Student: A lone tyrosine is the only aromatic residue in this site on the small subunit of exodeoxyribonuclease 7 from Thiomonas. The binder is an antibody Fv, numbered sequentially along each chain.

The target is: MNASTRKQTPADTQPASYEQATAELEQLVQQLESGQMSLDDTLKSYQRGATLLRYCREKLQAVEQQIQILDGTELKPYASDRQAGN

The starting design is: VH: EVQLVESGGGLVQPGGSLRLSCAASGYDFDYVTINWVRQAPGKGLEWVGRIMPGISSTQYSGKFKGRFTISADTSKNTAYLQMNSLRAEDTAVYYCARRLLFIPSGMDVWGQGTLVTVSS VL: DIQMTQSPSSLSASVGDRVTITCRSSQSLTSSNGTNVLEWYQQKPGKAPKLLIYKATSLQSGVPSRFSGSGSGTDFTLTISSLQPEDFATYYCFQGYSSSKTFGQGTKVEIK

The two are predicted to dock like this:
């Protein structure tokens, strides 16, 4: 499904922050895992989830670039596997 | 084709540590949960935990005392299970399995498993 | 944690027999919109588990139609309508409903 023209729905709204995006994603996953979604809700949730994941990936990439600049060496991934759920 | 491959199992002494890897191919790693499931010799299946790699969101079985940590590196399409303070009862085959994130389903793709043996 | 209890722990049956395995959970696995968050897995010796049934009744792609799932709430059943030699395996139910997910203890199906 190509959804490039749907700019006015909640599925396309950019999150206000990384923390808001991760909290919303966790809530969507919990709803899916506990069986609380209809077929229509599942499509909307997939679209919203894709938007949220893209936002989070872009934010993490920006942080990685900034850490590399501050370190003055090769790209070093932020140590995300050492942080609780961040 | 979607595949999961575990690695990193082996022999380790009690109190030791070991990190298992679960490498995925053929699917966008951001759109799944990766589950770790273990099976002690002659015993049943035991769910250890899972990660949503895109945001490093984890859940764990209530049976573990915080000795295991699940993480992921989306750039390598790989999830990890870090096991610390290992005990003999942690001896098991460890599987990783995917669940599609936004479509109701089960754990539909499993790796072959990697054996962890904890003994002196 | 939600306890998952299977019955029987083991059974012996002949090729062609109808086999029924039950799974009981300590809490309802039915969501507010009626979805039963219960899965069935088959595991053959030396192999990884294989998904058979999800949402209690939905047959996974590639699984033979002799397998079926039924039940709701706390009581679920896996049925093999005509047992085949390749169905010799251990069967597990699994709840993904709660955040601490659990398997049943397993049911070993042996061919007489």
């Amino acid at each position: 499904m190509n959804a490039s023209t749907r700019k006015q729905t909640p599925a396309d709204t950019q999150p206000a922050s990384y923390e808001q995006a991760t909290a919303e994603l966790e809530q969507l996953v919990q709803q899916l895992e506990s069986g609380q979604m209809s077929l229509d809700d599942t499509l909307k949730s997939y679209q919203r989830g894709a938007t949220l994941l893209r936002y989070c990936r872009e934010k993490l990439q920006a942080v990685e670039q900034q850490i590399q600049i501050l370190d003055g060496t090769e790209l070093k991934p932020y140590a995300s596997d050492r942080q609780a759920g961040n | 084709e979607v595949q999961l491959v575990e690695s990193g199992g082996g022999l380790v002494q009690p109190g030791g540590s070991l990190r298992l890897s679960c490498a995925a191919s053929g699917y966008d790693f951001d759109y799944v949960t990766i589950n770790w499931v273990r099976q002690a010799p002659g015993k049943g299946l035991e769910w250890v935990g899972r990660i949503m790699p895109g945001i490093s969101s984890t859940q764990y079985s209530g049976k573990f005392k915080g000795r295991f940590t699940i993480s992921a590196d989306t750039s390598k399409n790989t999830a990890y299970l870090q096991m610390n303070s290992l005990r003999a009862e942690d001896t098991a085959v460890y599987y990783c399995a995917r669940r599609l994130l936004f479509i109701p389903s089960g754990m539909d793709v499993w790796g072959q498993g990697t054996l962890v043996t904890v003994s002196s | 944690d939600i306890q998952m209890t299977q019955s029987p722990s083991s059974l012996s049956a002949s090729v062609g027999d109808r086999v029924t395995i039950t799974c009981r959970s300590s809490q309802s696995l039915t969501s507010s919109n009626g979805t039963n968050v219960l899965e069935w897995y088959q595991q053959k010796p030396g192999k990884a588990p294989k998904l058979l049934i999800y949402k209690a009744t939905s047959l996974q792609s590639g699984v033979p139609s002799r397998f079926s799932g039924s039940g709701s709430g706390t009581d679920f059943t896996l049925t093999i309508s005509s047992l085949q030699p390749e169905d010799f395996a251990t069967y597990y139910c699994f709840q993904g409903y709660s955040s601490s997910k659990t398997f049943g203890q397993g049911t070993k199906v042996e061919i007489k």

Tutor: The site spans helices and a connecting loop. All structures and outcomes here are computed from predicted interfaces rather than measured.

Student: What happens with heavy-chain Phe102 to Gln and light-chain Val37 to Ser?

Tutor: The calculation disfavors the pair. Phe102, in CDR-H3, rests against target Leu32, Tyr46, Gly49 and Leu53, while Val37, in CDR-L1, meets target Ser34. The variant cannot be placed reliably, though a polar amide plausibly suits that greasy patch poorly.

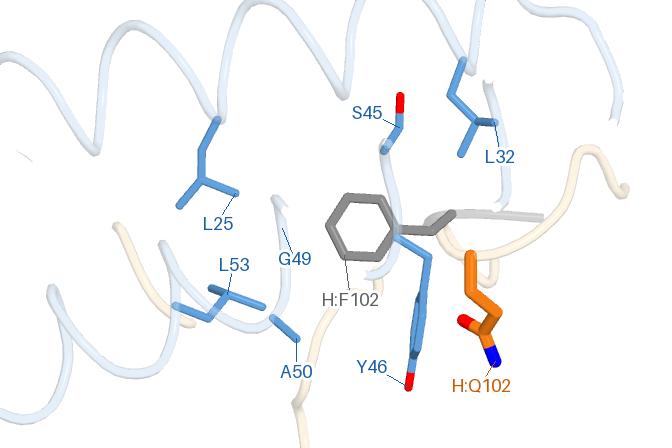
Heavy-chain Phe102 to Gln near target Leu32, Tyr46 and Leu53, with the old side chain gray, the new one orange and target residues blue. Each close-up shows one of several predicted models, with close polar atoms joined by dashes; the text goes by what most predictions agree on, which may be fewer bonds.

Student: And heavy-chain Phe102 to Gln with heavy-chain Tyr31 to Phe?

Tutor: It is predicted to be deleterious. Tyr31, in CDR-H1, lies against target Ala50 and Leu53, but the variant's placement is uncertain. Both trials share Gln102, which casts suspicion on it without isolating it.

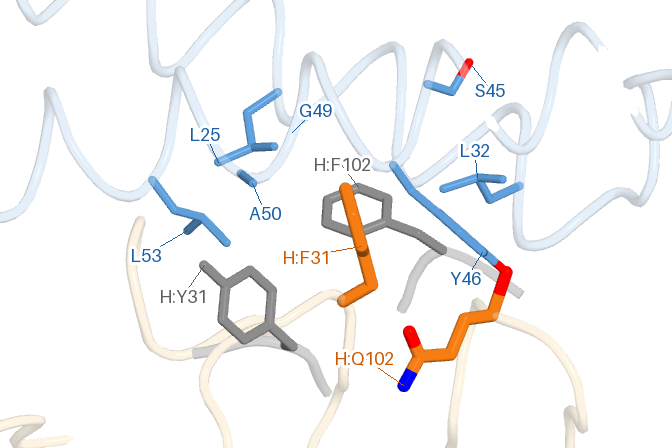
Heavy-chain Phe102 to Gln and Tyr31 to Phe near target Tyr46, Ala50 and Leu53.

Student: What about heavy-chain Tyr31 to Phe, with light-chain Asn33 to Phe and Gly96 to Val?

Tutor: The set is predicted to be neutral, so the start remains the current lead. Phe33 settles against target Gln36, Met37 and Ser38, which Asn33 only brushes, and Val96 stays peripheral. However, Phe31 loses target Ala50 and light-chain Tyr97 leaves target Ser34, so gains and losses may cancel.

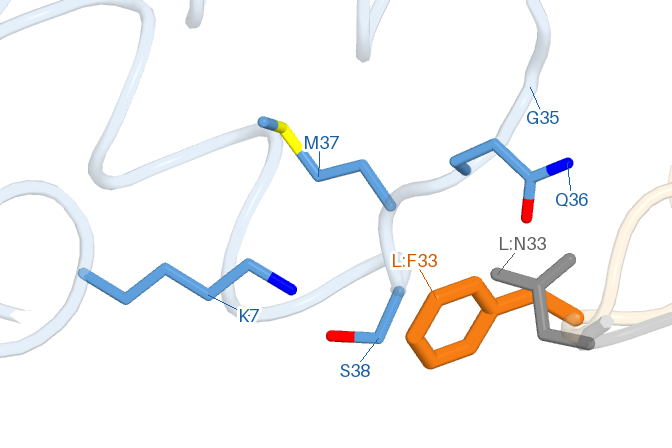
Light-chain Asn33 to Phe beside target Gln36, Met37 and Ser38.

Student: Suppose we combine heavy-chain Ile55 to Phe and Leu101 to Val with light-chain Thr35 to Gly?

Tutor: That is computed to be strongly unfavorable. Originally Ile55 fits against target Thr22, Leu25 and Cys56, Leu101 against target Val29, and Thr35 against target Gly35. Enlarging one side chain and shortening the others may spoil the fit, but no dependable arrangement emerges to show how.

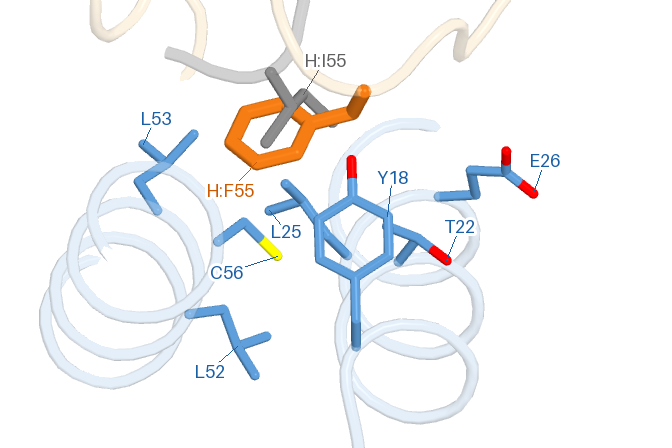
Heavy-chain Ile55 to Phe near target Thr22, Leu25 and Cys56.

Student: How about heavy-chain Tyr31 to Phe with light-chain Val37 to Ser?

Tutor: This variant is less likely to bind, by the model. Phe31 keeps target Ala50 and Leu53, while Ser37 keeps target Ser34 and adds a hydrogen bond to the backbone of target Glu33. These contacts don't explain the decline.

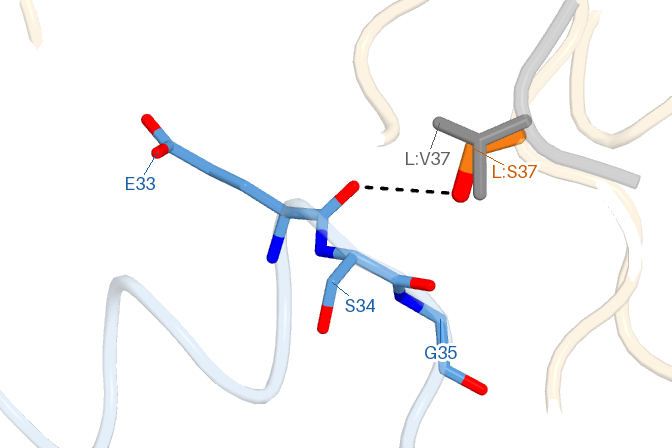
Light-chain Val37 to Ser beside target Glu33 and Ser34.

Student: And heavy-chain Met52 to Phe with light-chain Gly96 to Val?

Tutor: The calculation finds little difference, and neither change is kept. In CDR-H2, Phe52 retains methionine's contacts with target Leu25 and Val29 and reaches target Leu53. Val96 now leans on target Glu33, but light-chain Tyr97 again loses target Ser34, perhaps offsetting the gains.

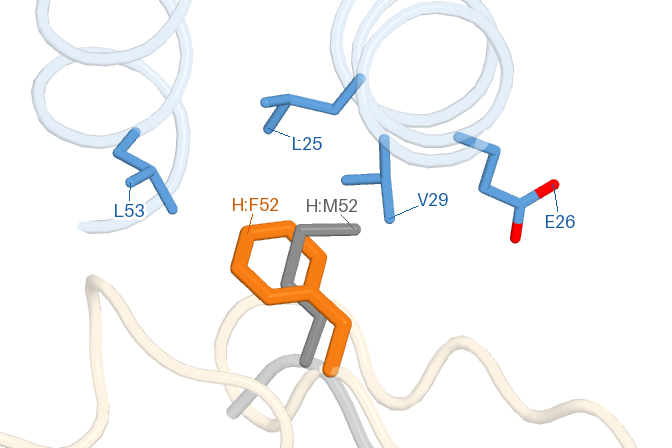
Heavy-chain Met52 to Phe near target Leu25, Val29 and Leu53.

Student: What of heavy-chain Ser56 to Glu and Ser57 to Asp, plus light-chain Tyr97 to Glu?

Tutor: They are heavily disfavored by the calculation. Ser56 has no stable contact, Ser57 hydrogen-bonds to target Glu26, and Tyr97 touches target Ser34. The variant's position is unresolved, but added acids could be repelled by target Glu26 and Glu33.

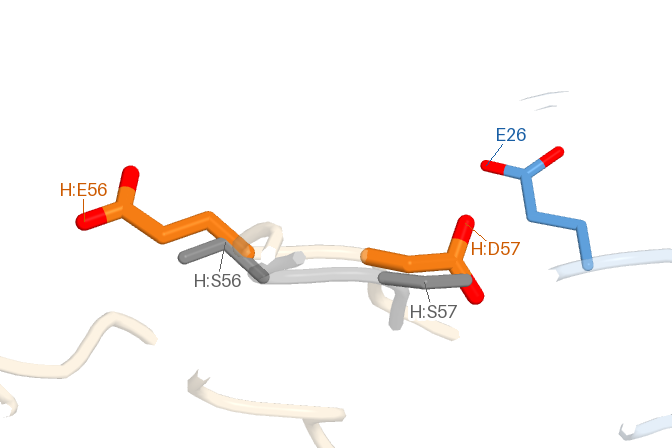
Heavy-chain Ser56 to Glu and Ser57 to Asp near target Glu26.

Student: What about heavy-chain Leu101 to Glu and Phe102 to Gly?

Tutor: The model makes this design much less likely to bind. These CDR-H3 residues normally cover hydrophobic surface, including target Val29, Leu32 and Tyr46. No trustworthy placement results, probably because the pair removes a ring and brings charge to a nonpolar surface.

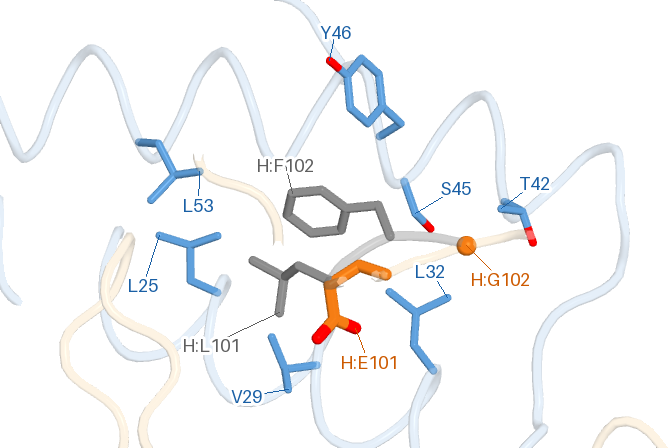
Heavy-chain Leu101 to Glu and Phe102 to Gly, overlaid on the earlier design's pose, near target Val29, Leu32 and Tyr46.

Student: And heavy-chain Tyr31 to Phe together with Met52 to Phe?

Tutor: The pair is predicted to be beneficial and becomes the current lead. Phe31 adds target Tyr46 and Gly49 to its contacts, and Phe52 adds target Leu53. Heavy-chain Phe102 trades target Gly49 and Leu53 for Ser45. The rings seem to share out the hydrophobic face more effectively, though neither change is tested alone.

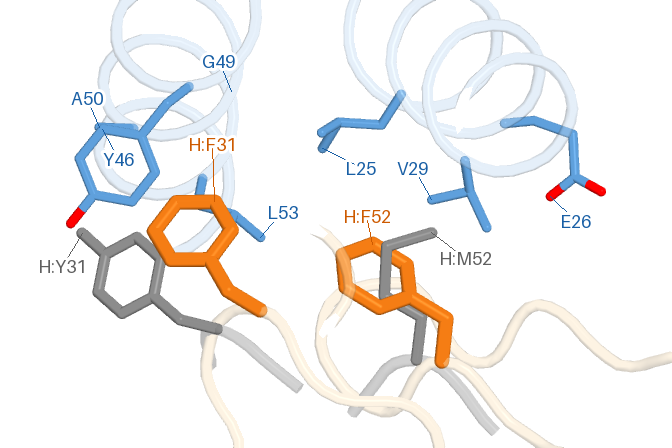
Heavy-chain Tyr31 to Phe and Met52 to Phe near target Leu25, Val29, Tyr46 and Leu53.

Student: From there, what do heavy-chain Ile55 to Lys and light-chain Val37 to Thr do?

Tutor: They are predicted to be severely deleterious. In the current lead, Ile55 contacts target Thr22, Leu25 and Glu26, while Val37 only skims target Glu33 through Gly35. Charge beside that leucine may be costly despite the nearby glutamate, but the variant's geometry is too uncertain to tell.

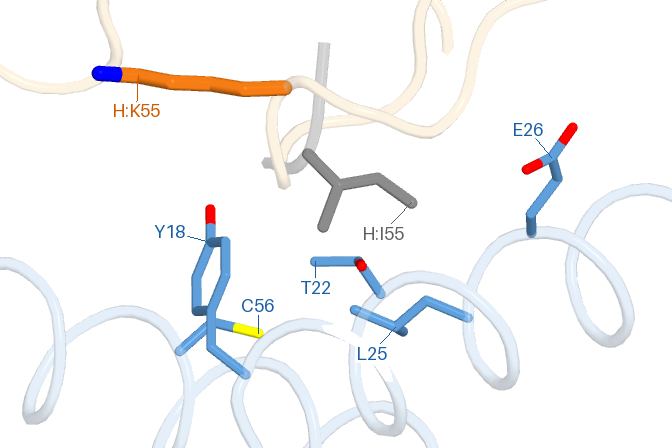
Heavy-chain Ile55 to Lys near target Thr22, Leu25 and Glu26.

Student: How do heavy-chain Asp30 to Asn and light-chain Ser31 to Asn fare?

Tutor: They are computed to be unfavorable. Neutral Asn30 loses aspartate's salt bridge to target Arg57. Asn31 keeps serine's hydrogen bond to the backbone of target Gly35 and adds one to that of Ser34, but light-chain Thr35 loses target Gly35. The missing charge pair is a plausible cause.

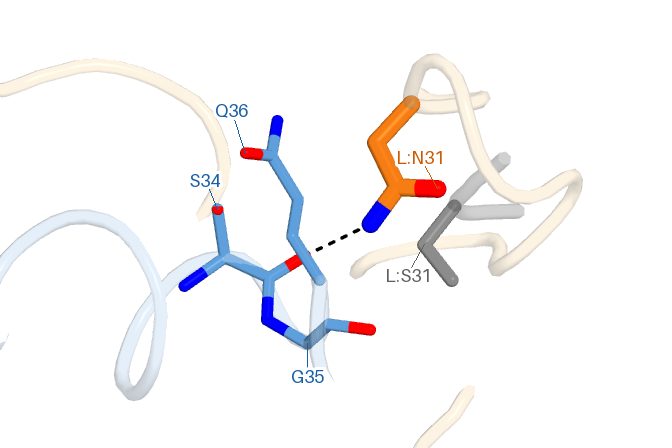
Light-chain Ser31 to Asn beside target Ser34, Gly35 and Gln36.

Student: And light-chain Tyr97 to Met with Lys101 to Tyr?

Tutor: The calculation disfavors these CDR-L3 changes. Met97 hardly reaches target Ser34, where the tyrosine rests, and Tyr101 replaces a salt bridge to target Glu33 with a hydrogen bond. Either loss could matter.

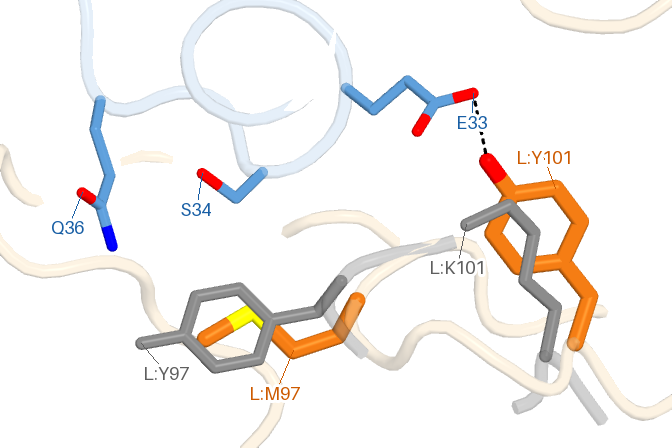
Light-chain Lys101 to Tyr and Tyr97 to Met near target Glu33 and Ser34.

Student: What about heavy-chain Phe29 to Tyr, Phe31 to Leu and Phe52 to Met?

Tutor: That design is less likely to bind, by the model. Position 29 makes no lasting contact either way. Leu31 gives up target Gly49 and Ala50, and Met52 gives up target Leu25, suggesting that flat rings cover these helices better.

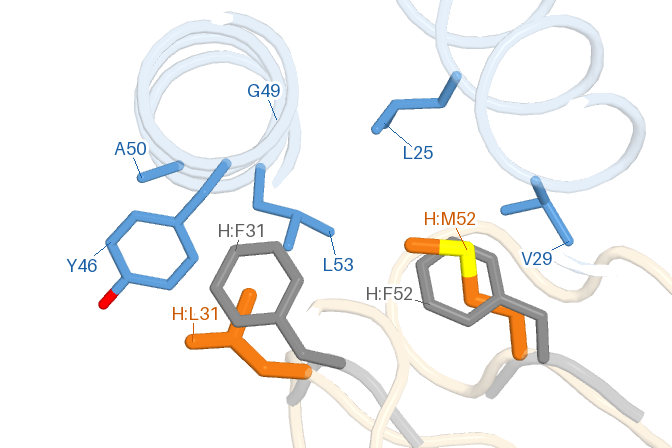
Heavy-chain Phe31 to Leu and Phe52 to Met near target Leu25, Gly49, Ala50 and Leu53.

Student: And light-chain Ser32 to Asp, Asn33 to Phe and Thr35 to Lys?

Tutor: These CDR-L1 changes are favored by the calculation and join the current lead. Asp32 trades serine's hydrogen bond to target Gln36 for a backbone one and nestles against that residue. Phe33 covers target Gln36, Met37 and Ser38, which asparagine only grazes. Lys35 keeps target Gly35 and hydrogen-bonds to the backbone of target Met37. Light-chain Tyr97 also gains a hydrogen bond to target Gln36. A closer grip on the loop probably helps, but Phe33 also appears in a neutral trial, so credit goes to the set.

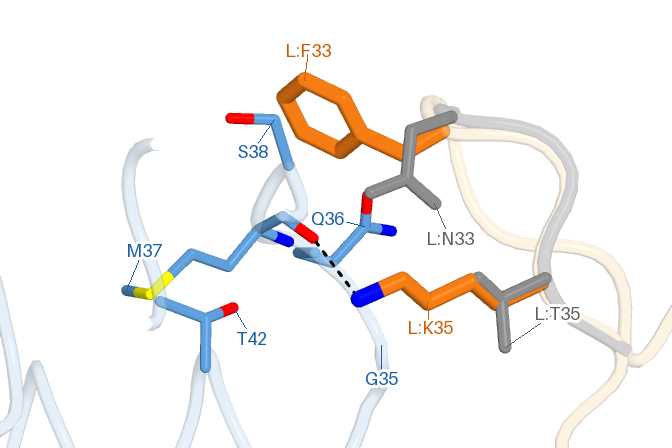
Light-chain Asn33 to Phe and Thr35 to Lys along target Gly35, Gln36, Met37 and Ser38.

Student: What happens with heavy-chain Gly54 to Glu and Leu101 to Gln?

Tutor: The pair is computed to be highly unfavorable. Glu54 gains a salt bridge to target Arg57 and closer contact with Leu53, but Gln101 scarcely meets target Val29, and light-chain Tyr97 slips off target Ser34. Lost hydrophobic contact may outweigh the new bridge, or replacing glycine may strain CDR-H2.

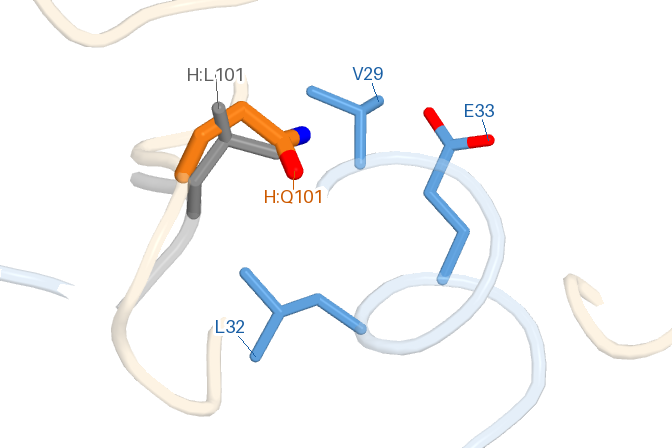
Heavy-chain Leu101 to Gln near target Val29, Leu32 and Glu33.

Student: And heavy-chain Phe102 to Leu, with light-chain Asp32 to Ser and Lys101 to Arg?

Tutor: They are predicted to be deleterious. Phe102 spans target Leu28, Leu32, Ser45 and Tyr46, whereas Leu102 reaches only Tyr46. Ser32 still hydrogen-bonds to target Gln36 and Arg101 preserves the bridge to target Glu33, so the lost ring is the likeliest explanation.

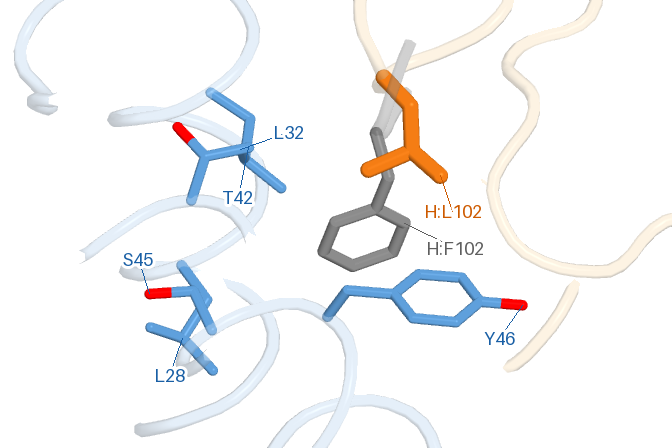
Heavy-chain Phe102 to Leu near target Leu28, Leu32, Ser45 and Tyr46.

Student: Which design is best overall?

Tutor: The one carrying heavy-chain Tyr31 to Phe and Met52 to Phe, plus light-chain Ser32 to Asp, Asn33 to Phe and Thr35 to Lys. The calculation favors it greatly over the start, with moderate confidence in the interface.

Its sequence is: VH: EVQLVESGGGLVQPGGSLRLSCAASGYDFDFVTINWVRQAPGKGLEWVGRIFPGISSTQYSGKFKGRFTISADTSKNTAYLQMNSLRAEDTAVYYCARRLLFIPSGMDVWGQGTLVTVSS VL: DIQMTQSPSSLSASVGDRVTITCRSSQSLTSDFGKNVLEWYQQKPGKAPKLLIYKATSLQSGVPSRFSGSGSGTDFTLTISSLQPEDFATYYCFQGYSSSKTFGQGTKVEIK

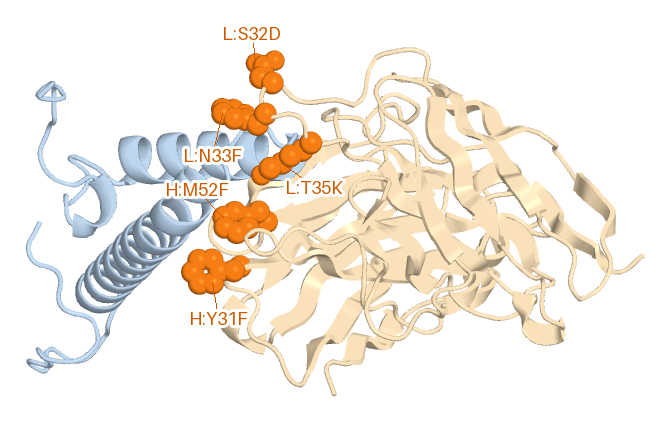
The whole final complex, with the target pale blue, the binder pale orange and side chains that differ from the start as orange spheres.

Student: So what does this target want from a binder?

Tutor: The predictions favor hydrophobic coverage of target Leu25, Val29, Leu32, Tyr46 and Leu53, using phenylalanines at heavy-chain 31, 52 and 102 beside heavy-chain Ile55 and Leu101. On the target loop, they favor light-chain Asp32, Phe33 and Lys35 together, supported by Tyr97. They also favor keeping the polar partners: heavy-chain Asp30 for target Arg57, heavy-chain Ser57 for target Glu26, and heavy-chain Arg50 and light-chain Lys101 for target Glu33. Since changes come in groups, single positions remain uncertain, but the predictions argue against shrinking the hydrophobic side chains, making them polar, or adding acids near the target's glutamates.